Target, NAD(+) diphosphatase: MIFIFRGDELLVRESGVDLPDGDTCAQVGVRFELMQQIWLTHDPQLRTTHVARDTVAPPGYAFRKLRALLSELGERAPLAGRAFQIAEWVRTHRYCGVCATPMQHARHELCLQCPACGLHAYPRVSPAMMVLIKRGEHILLARHARYATARYTALAGFVEVGESIEDAVHREVEEEVGLRVRDLRYFGSQSWPFPHSLMIAFTAEYAGGDLRVQEDEITEARWFGPGEPLPDIPMRESIAGRLVRANLPPGMASD

Starting minibinder, 65 residues: MSRSSSAYRYFRNEMRGYLRDNAEDLRDFFGSFSDSLRADFEVVLEAFESGDEVWFDLLFRLMLF

In silico complex, binder last:
């Protein structure tokens, strides 16, 4: 089982989601031995690489969007996400960021090394926060003002250099909706390989401030309370959808 | 999201090339789930084509659907 990416598209058999084996490599201009191993300690046949954007799928195969495949891949979806992030890491770290020397694969770890200056580069994981703010029996949901639909979700944002995840929650909440929060509670996390995010979700308790949603902001936010109809929210399979459904006010129907 | 942050700008730059190269495929992808997701993606494309940088905030939220 090998992972061949053209951009964000994964090479799969036309009928289903079966991945190619090493025999397919020549048909897409790939040498199996040059593909990056996904695991260094086991399953050395599991490999990943990128191909050029103009690569034509071999007979019986198609390139399909990885995002579309994740629901069909089932238990293999985390492996496909890992494969994509490794392929992206190799593609984007071909040269040393310090001295521009071509990078080399380390023998015994998932690492690119500069043979000239000794720089080490490892696969990147970039944290992002998500927070659902609770106030008594109310939850705060937000939508983008420009959407054609009234889809509501939790607040989200990236962790900045020098911040803890908690710092990012407090900063994003204040910036987006003008509120203060306390009692951050970890809900869960989700790998998001587009291209290398880790979504880290929390609940938090309202601790002050007046809800401020400015007209020139892209965010519209409001409190939802007991007995209100459930707005359009993210799918159950997403971490955003799970976070909201786990914290619905009394009398709002779960879908 | 803070538009002035380096993380925001980094991911926006990564997604700009992605969206430019994949607009038609993404239109079909979101449309395969619902007409509402397709409609929201058309809002993303309208902003992107007009040079309105809000397209990234729109796309980021849409990709969490």
């Amino acid at each position: 089982m090998i992972f061949i990416f053209r951009g964000d598209e994964l090479l799969v058999r036309e009928s289903g989601v079966d991945l190619p084996d090493g025999d397919t490599c020549a048909q897409v201009g790939v040498r199996f031995e040059l593909m990056q191993q996904i695991w260094l300690t086991h399953d050395p046949q599991l490999r990943t690489t990128h191909v050029a954007r103009d690569t034509v799928a071999p007979p019986g195969y198609a390139f399909r969007k990885l995002r579309a495949l994740l629901s069909e891949l089932g238990e293999r979806a985390p492996l496909a996400g890992r494969a994509f992030q490794i392929a992206e890491w190799v593609r984007t770290h071909r040269y040393c960021g310090v001295c521009a020397t071509p990078m080399q694969h380390a023998r015994h770890e998932l690492c690119l090394q500069c043979p000239a200056c000794g720089l080490h580069a490892y696969p990147r994981v970039s944290p992002a926060m998500m927070v659902l703010i609770k106030r008594g029996e109310h939850i705060l949901l937000a939508r983008h003002a420009r959407y054609a639909t009234a889809r509501y979700t939790a607040l989200a944002g990236f962790v900045e250099v020098g911040e803890s995840i908690e710092d990012a929650v407090h900063r994003e909440v204040e910036e987006e909706v003008g509120l203060r929060v306390r009692d951050l509670r970890y809900f869960g996390s989700q790998s998001w390989p587009f291209p290398h995010s880790l979504m880290i979700a929390f609940t938090a308790e309202y601790a002050g401030g007046d809800l401020r949603v400015q007209e020139d902001e892209i965010t519209e936010a409001r409190w939802f309370g007991p007995g209100e109809p459930l707005p359009d929210i993210p799918m159950r399979e997403s971490i955003a959808g799970r976070l909201v459904r786990a914290n619905l006010p009394p009398g709002m129907a779960s879908d | 999201m803070s538009r002035s942050s380096s993380a925001y700008r980094y991911f926006r730059n990564e997604m700009r090339g992605y969206l430019r190269d994949n607009a038609e495929d993404l239109r079909d992808f979101f449309g395969s789930f619902s007409d509402s997701l397709r409609a929201d993606f058309e809002v993303v494309l309208e902003a992107f084509e007009s040079g309105d940088e809000v397209w990234f905030d729109l796309l980021f939220r849409l990709m969490l659907f």

The site on the target includes a basic stretch around Lys65 and Arg67, a loop from Arg146 to Thr153, an aromatic surface around Phe158, Trp192 and His196, and an acidic helix carrying Glu172, Glu175 and Glu176. The binder has three helices and starts without a reliably predicted placement. All structures and effects on binding here are computed, and none has been measured.

The first step, F29M in helix 1, is expected to help greatly and is carried forward. The binder now has a defined placement, with its Met29 against the target's Lys65, Arg67 and Ala68. A flexible, nonpolar methionine probably fits along the carbon stems of those basic side chains better than a rigid ring does.

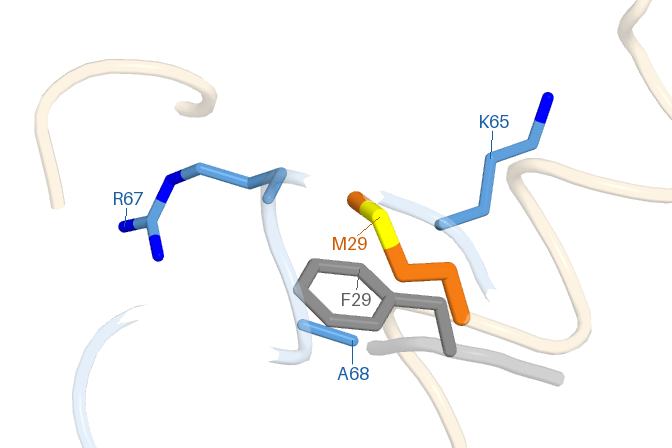
F29M beside target Lys65, Arg67 and Ala68, with the old side chain gray, the new one orange and the target's residues blue. Throughout, dashed lines are the polar contacts of just the one model drawn; the description keeps to bonds found in a majority of the models.

F56I, in helix 3, is expected to hurt badly and is dropped. The binder's Phe56 rests against target Phe158, whereas the isoleucine variant cannot be placed with confidence. A shorter, branched side chain may be unable to replace the contact between two rings.

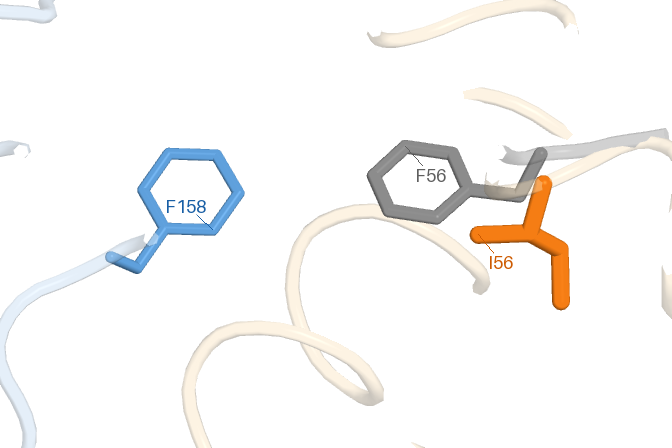
F56I beside target Phe158.

Next comes S2E+A47I, which is expected to hurt severely and is discarded. No dependable complex emerges. Beforehand, Ser2 in the binder's opening loop hydrogen-bonds to target Glu172 and Glu175, while Ala47 in helix 2 only grazes target Arg146. Repulsion between the new glutamate and the acidic helix is plausible, but neither mutation is tested alone.

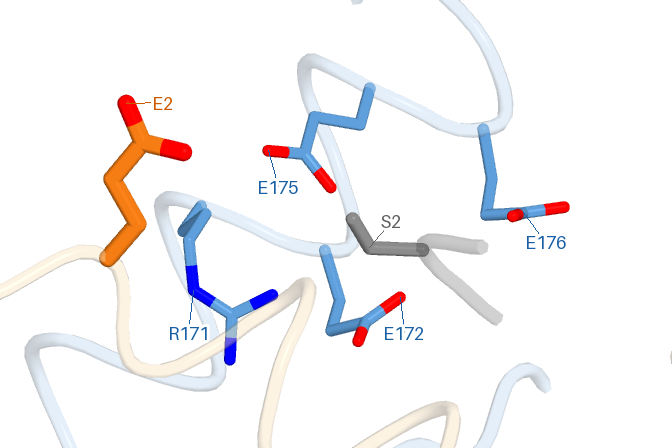
S2E, laid onto the earlier design's pose, near target Arg171, Glu172, Glu175 and Glu176.

With M29E, the change is expected to hurt, so methionine stays. The glutamate forms a salt bridge with target Arg67 but gives up target Lys65 and Ala68, and the backbone of binder Met63 loses its hydrogen bond to Arg67. Broad nonpolar contact appears to be worth more here than a matching charge.

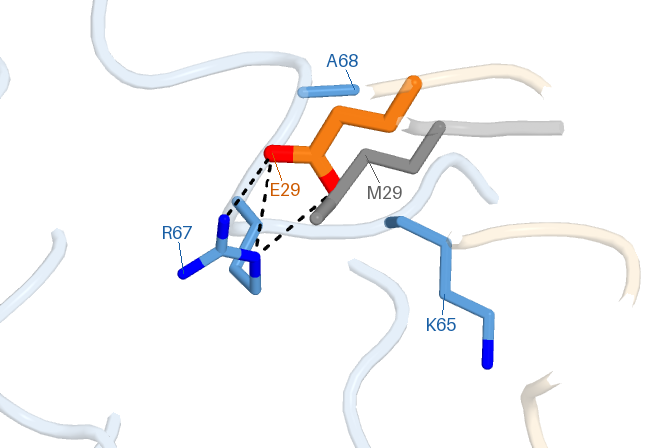
M29E with target Lys65, Arg67 and Ala68.

In helix 2, L37F is expected to help and joins the best design so far. Both side chains lie against target Arg151, and binder Leu62 shifts from target Tyr147 to that same arginine. An aromatic face may suit the flat, charged end of arginine better than leucine does.

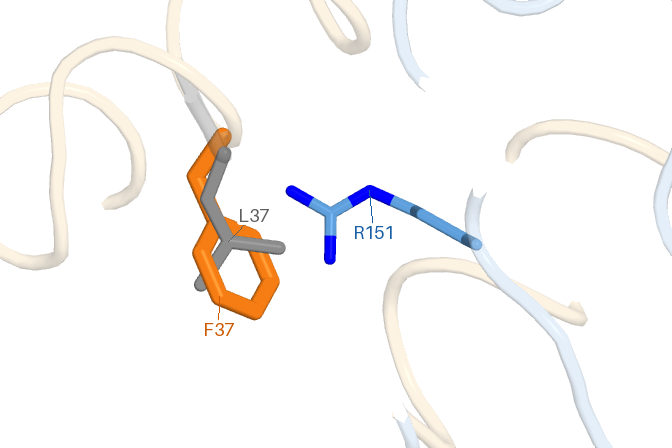
L37F beside target Arg151.

F33D is expected to hurt a great deal and is rejected. Phe33, in the binder's first helix, covers target Arg67 and Ala68, and with aspartate the placement becomes uncertain. As at position 29, an acid seems a poor substitute for nonpolar contact, even beside an arginine.

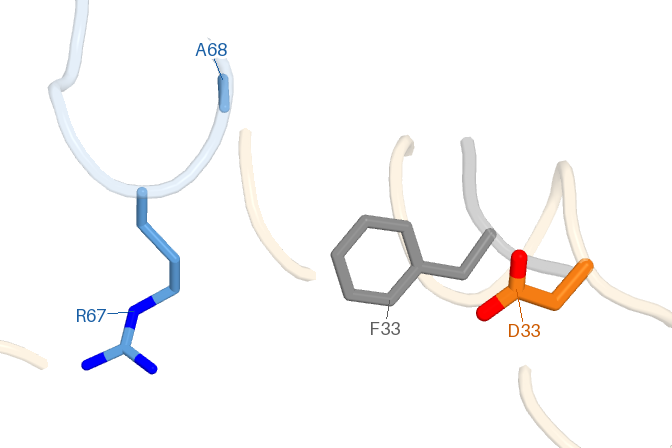
F33D beside target Arg67 and Ala68.

Restoring the starting residue through M29F is expected to hurt sharply, and Met29 remains. The ring touches only target Arg67, leaving Lys65 and Ala68. Binder Tyr18 gains contact with Arg67, but binder Phe33 loses Ala68 and binder Met63 loses its hydrogen bond to Arg67. This suggests that the ring disturbs the fit of its neighbours.

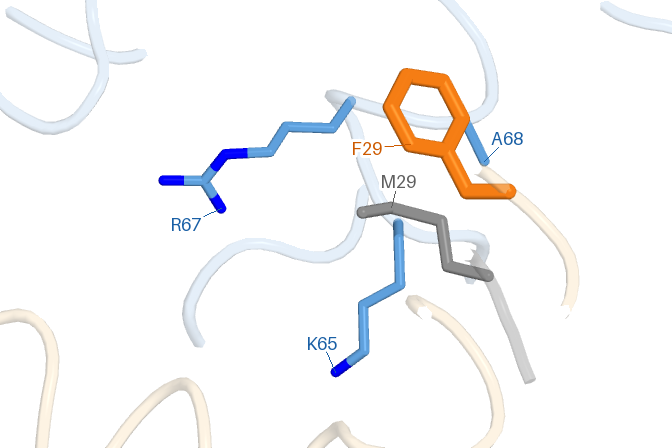
M29F with target Lys65, Arg67 and Ala68.

The next step, V43L in helix 2, is expected to hurt considerably and is set aside. Valine meets target Arg146, while leucine meets target Tyr147 and Thr149 instead. Binder Ser36 loses Thr149, and binder Phe65 loses target Asp232. The longer side chain may shift the helix along this loop, at a cost that new hydrogen bonds to target Glu160 do not repay.

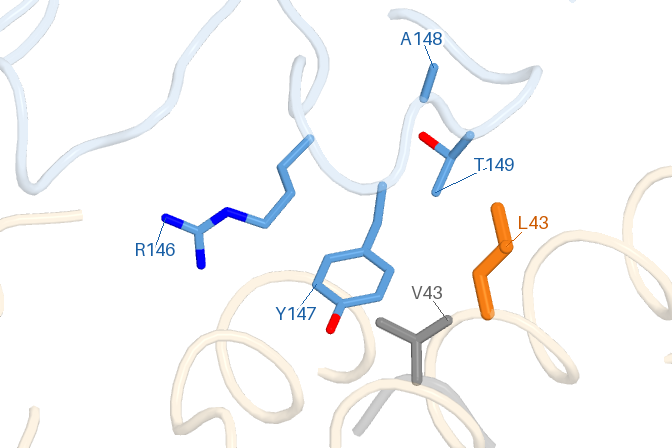
V43L along the target loop from Arg146 to Thr149.

D25E is expected to make little difference, and the best design so far keeps aspartate. Either acid at this helix 1 position only brushes target Lys65, so the extra length probably has little to act on.

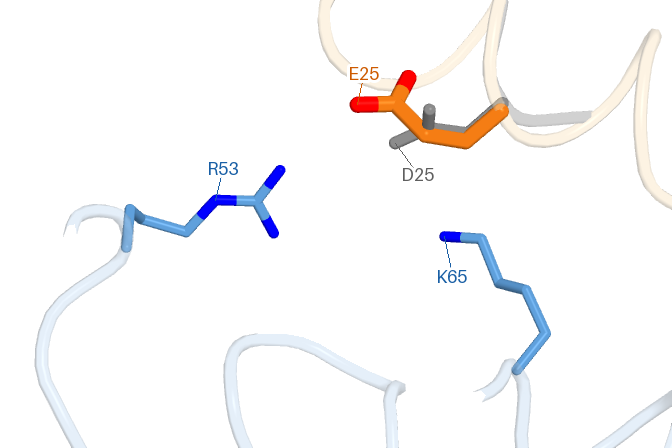
D25E near target Arg53 and Lys65.

Together, M1H+F56E are expected to hurt heavily, and neither is kept. Binder Met1 and Phe56 both contact target Phe158, and neither replacement does. His1 also lacks the backbone hydrogen bond to target Glu176, while Glu56 finds no lasting partner. Uncovering Phe158 is a likely cause, consistent with F56I, though the blame cannot be divided.

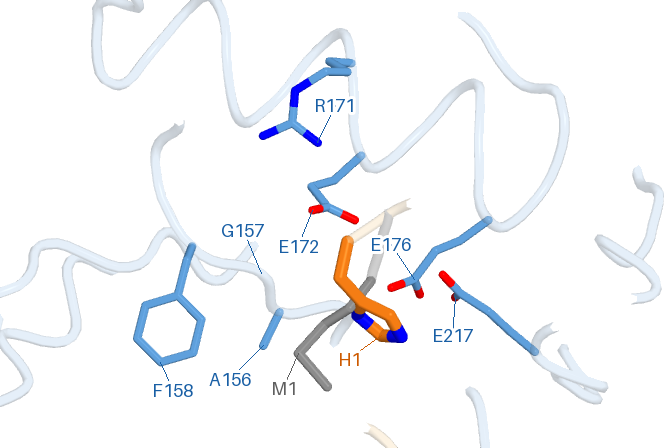
M1H near target Phe158, Glu172, Glu176 and Glu217.

L26E+F33L, both in helix 1, is expected to hurt markedly and goes no further. Binder Leu26 lies against target Lys65, whereas Glu26 pairs with target Arg67 and sits close to the like charge of target Asp8. Binder Leu33 does not hold the ring's contacts with Arg67 and Ala68, and binder Met29 loses Lys65 and Arg67. The whole nonpolar cluster seems to loosen, through either mutation or both.

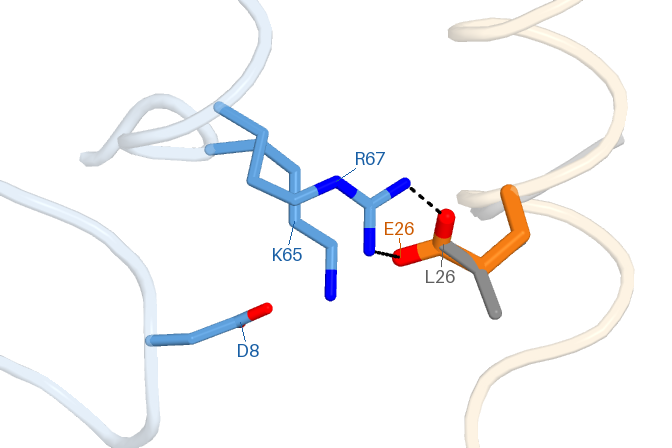
L26E among target Asp8, Lys65 and Arg67.

At the end of helix 3, L64K is expected to hurt, so leucine is retained. Lysine still reaches target Trp192 and Met199, but the backbone hydrogen bond to target Ser238 disappears, as do the contacts of binder Tyr10 with target His196. Placing a charge in these nonpolar surroundings is probably costly.

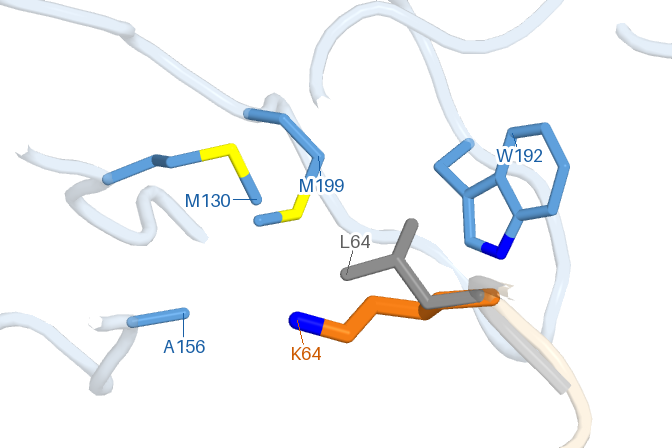
L64K among target Met130, Ala156, Trp192 and Met199.

The helix 2 pair D40F+E46M is expected to hurt greatly and is dropped. The variant has no convincing placement. Binder Asp40 hydrogen-bonds to the backbone of target Ala148 and Thr149 and to the Thr149 side chain, and forms a salt bridge with target Arg151. Phenylalanine can do none of this. Binder Glu46 scarcely reaches target Arg146, making D40F the likelier cause, although it is not isolated.

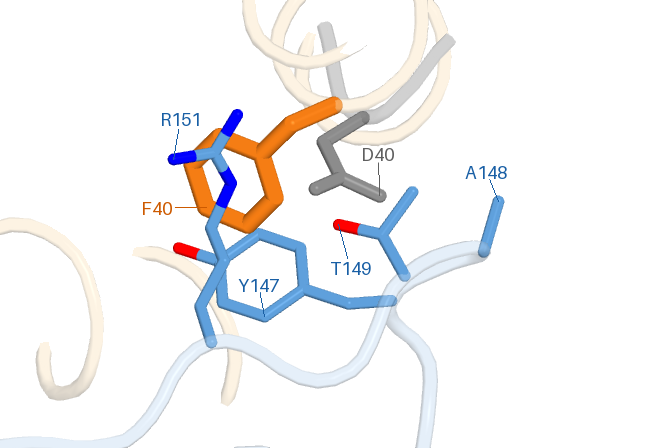
D40F, laid onto the earlier design's pose, with target Tyr147, Ala148, Thr149 and Arg151.

F11M+F65Y is expected to help, and both mutations are carried forward. In helix 1, Met11 keeps the contacts with target Ser126, Phe158, Pro195 and His196, while nearby binder Glu14 gains a hydrogen bond to His196. At the binder's tail, Tyr65 preserves the ring's packing and adds hydrogen bonds to the backbone of target Tyr152, Asp232 and Ile233 and to the Asp232 side chain. The added hydroxyl is an attractive explanation, but the gain belongs to the pair.

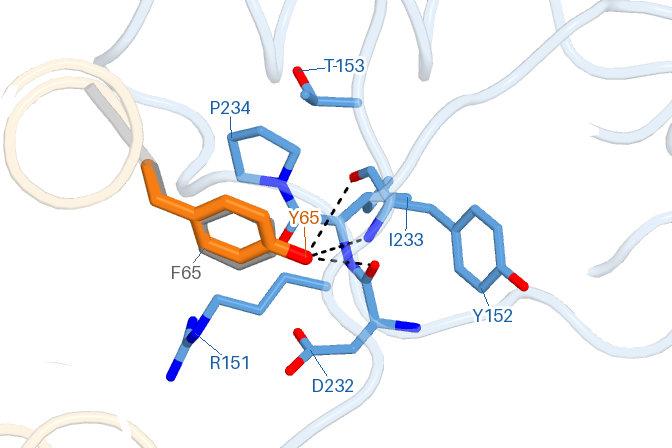
F65Y among target Arg151, Tyr152, Asp232, Ile233 and Pro234.

Y10E, in helix 1, is expected to help and becomes part of the best design so far. Tyrosine hydrogen-bonds to target Arg124 and leans on target His196. Glutamate instead makes a salt bridge with Arg124, while binder Glu14 gains another and settles against His196. Charge pairing may pay here because a neighbour takes over the packing that is given up.

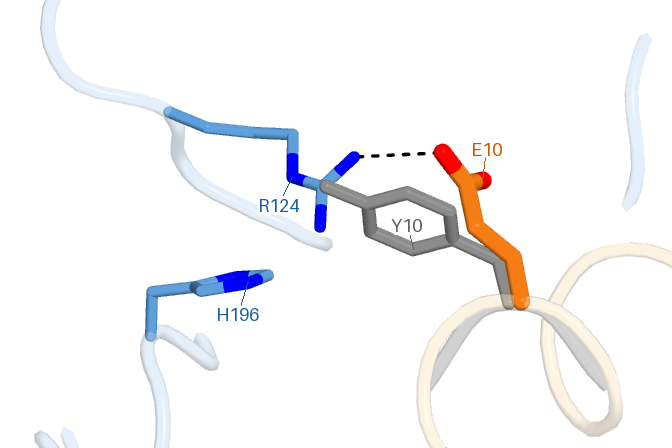
Y10E beside target Arg124 and His196.

Further along that helix, N22G is expected to hurt and is not adopted. Asparagine only skims target Arg53 and Lys65, so its own contacts explain little. Glycine may destabilize the helix, which would fit binder Tyr18 losing its hydrogen bond to target Asp8 and binder Phe33 leaving target Arg67 and Ala68.

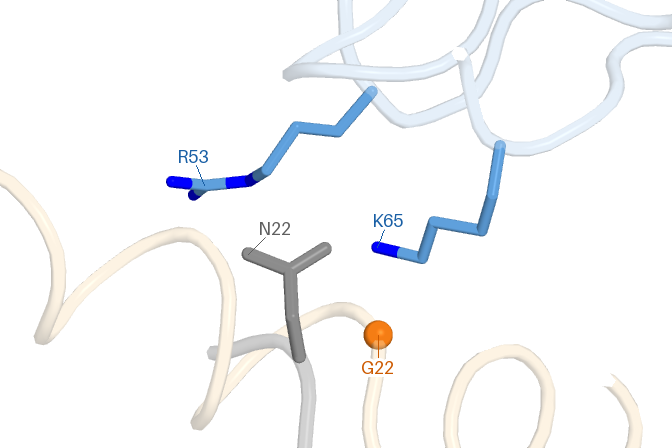
N22G near target Arg53 and Lys65.

Y65L is expected to hurt, leaving tyrosine in place. Leucine retains contact with target Arg151 and Pro234 and the backbone pairing with target Met235. It loses the packing against target Asp232 and Ile233 and the hydrogen bonds to their backbone and that of target Tyr152. Both the ring's reach and its hydroxyl probably contribute.

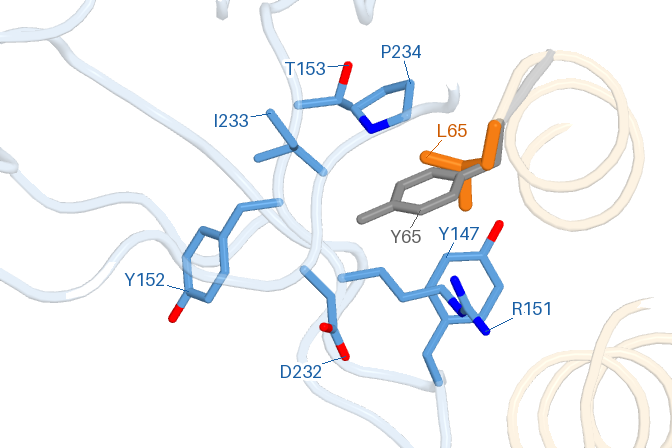
Y65L among target Arg151, Tyr152, Asp232, Ile233 and Pro234.

S5Y+D40Y is expected to hurt severely and is discarded. The binder again cannot be placed reliably. Its loop residue Ser5 normally hydrogen-bonds to target Glu160, and its Asp40 anchors the target loop around Thr149. Bulky rings may fit neither polar spot. Their effects cannot be separated, but both variants that replace Asp40 fare poorly.

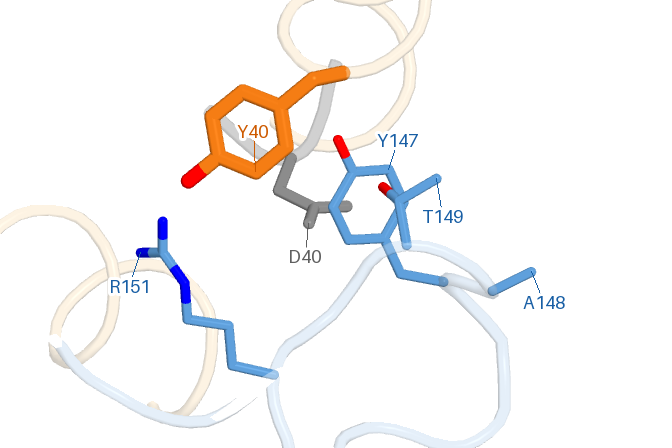
D40Y with target Tyr147, Ala148, Thr149 and Arg151.

The best design overall carries Y10E+F11M+F29M+L37F+F65Y. It is predicted to be far better than the start and has a confidently modelled interface.

Final sequence: MSRSSSAYREMRNEMRGYLRDNAEDLRDMFGSFSDSFRADFEVVLEAFESGDEVWFDLLFRLMLY

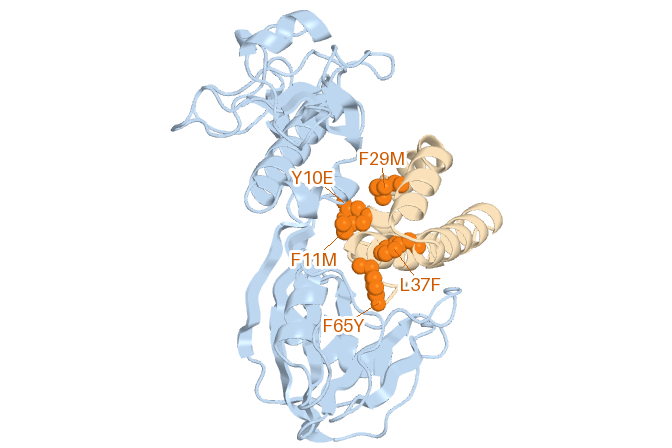
The whole final complex, with the target pale blue, the binder pale orange and the side chains that differ from the start as orange spheres.

The predictions favor nonpolar cover for the target's Lys65, Arg67 and Ala68, supplied by binder Leu26, Met29 and Phe33, with methionine preferred to phenylalanine or glutamate at position 29. Around target Phe158 they favor an aromatic residue at binder position 56, accompanied in the model by Met1 and Met11. Beside target Trp192, binder Leu64 is preferred to lysine.

Along the target loop from Arg146 to Thr153, the favored binder residues are aromatic Phe37, the small hydrogen-bonding acid Asp40 and compact Val43. Binder Tyr65 links that loop to target Asp232 and Ile233. Acids at binder positions 10 and 14 suit target Arg124, and small polar residues at 2 and 5 appear to suit the target's glutamates, although the evidence for positions 1, 2, 5, 11, 26 and 40 comes from paired mutations and that for 14 from contacts alone.

The predictions argue against trading nonpolar packing for a salt bridge to target Arg67, uncovering target Phe158, enlarging binder positions 40 or 43, and putting glycine at position 22 in helix 1.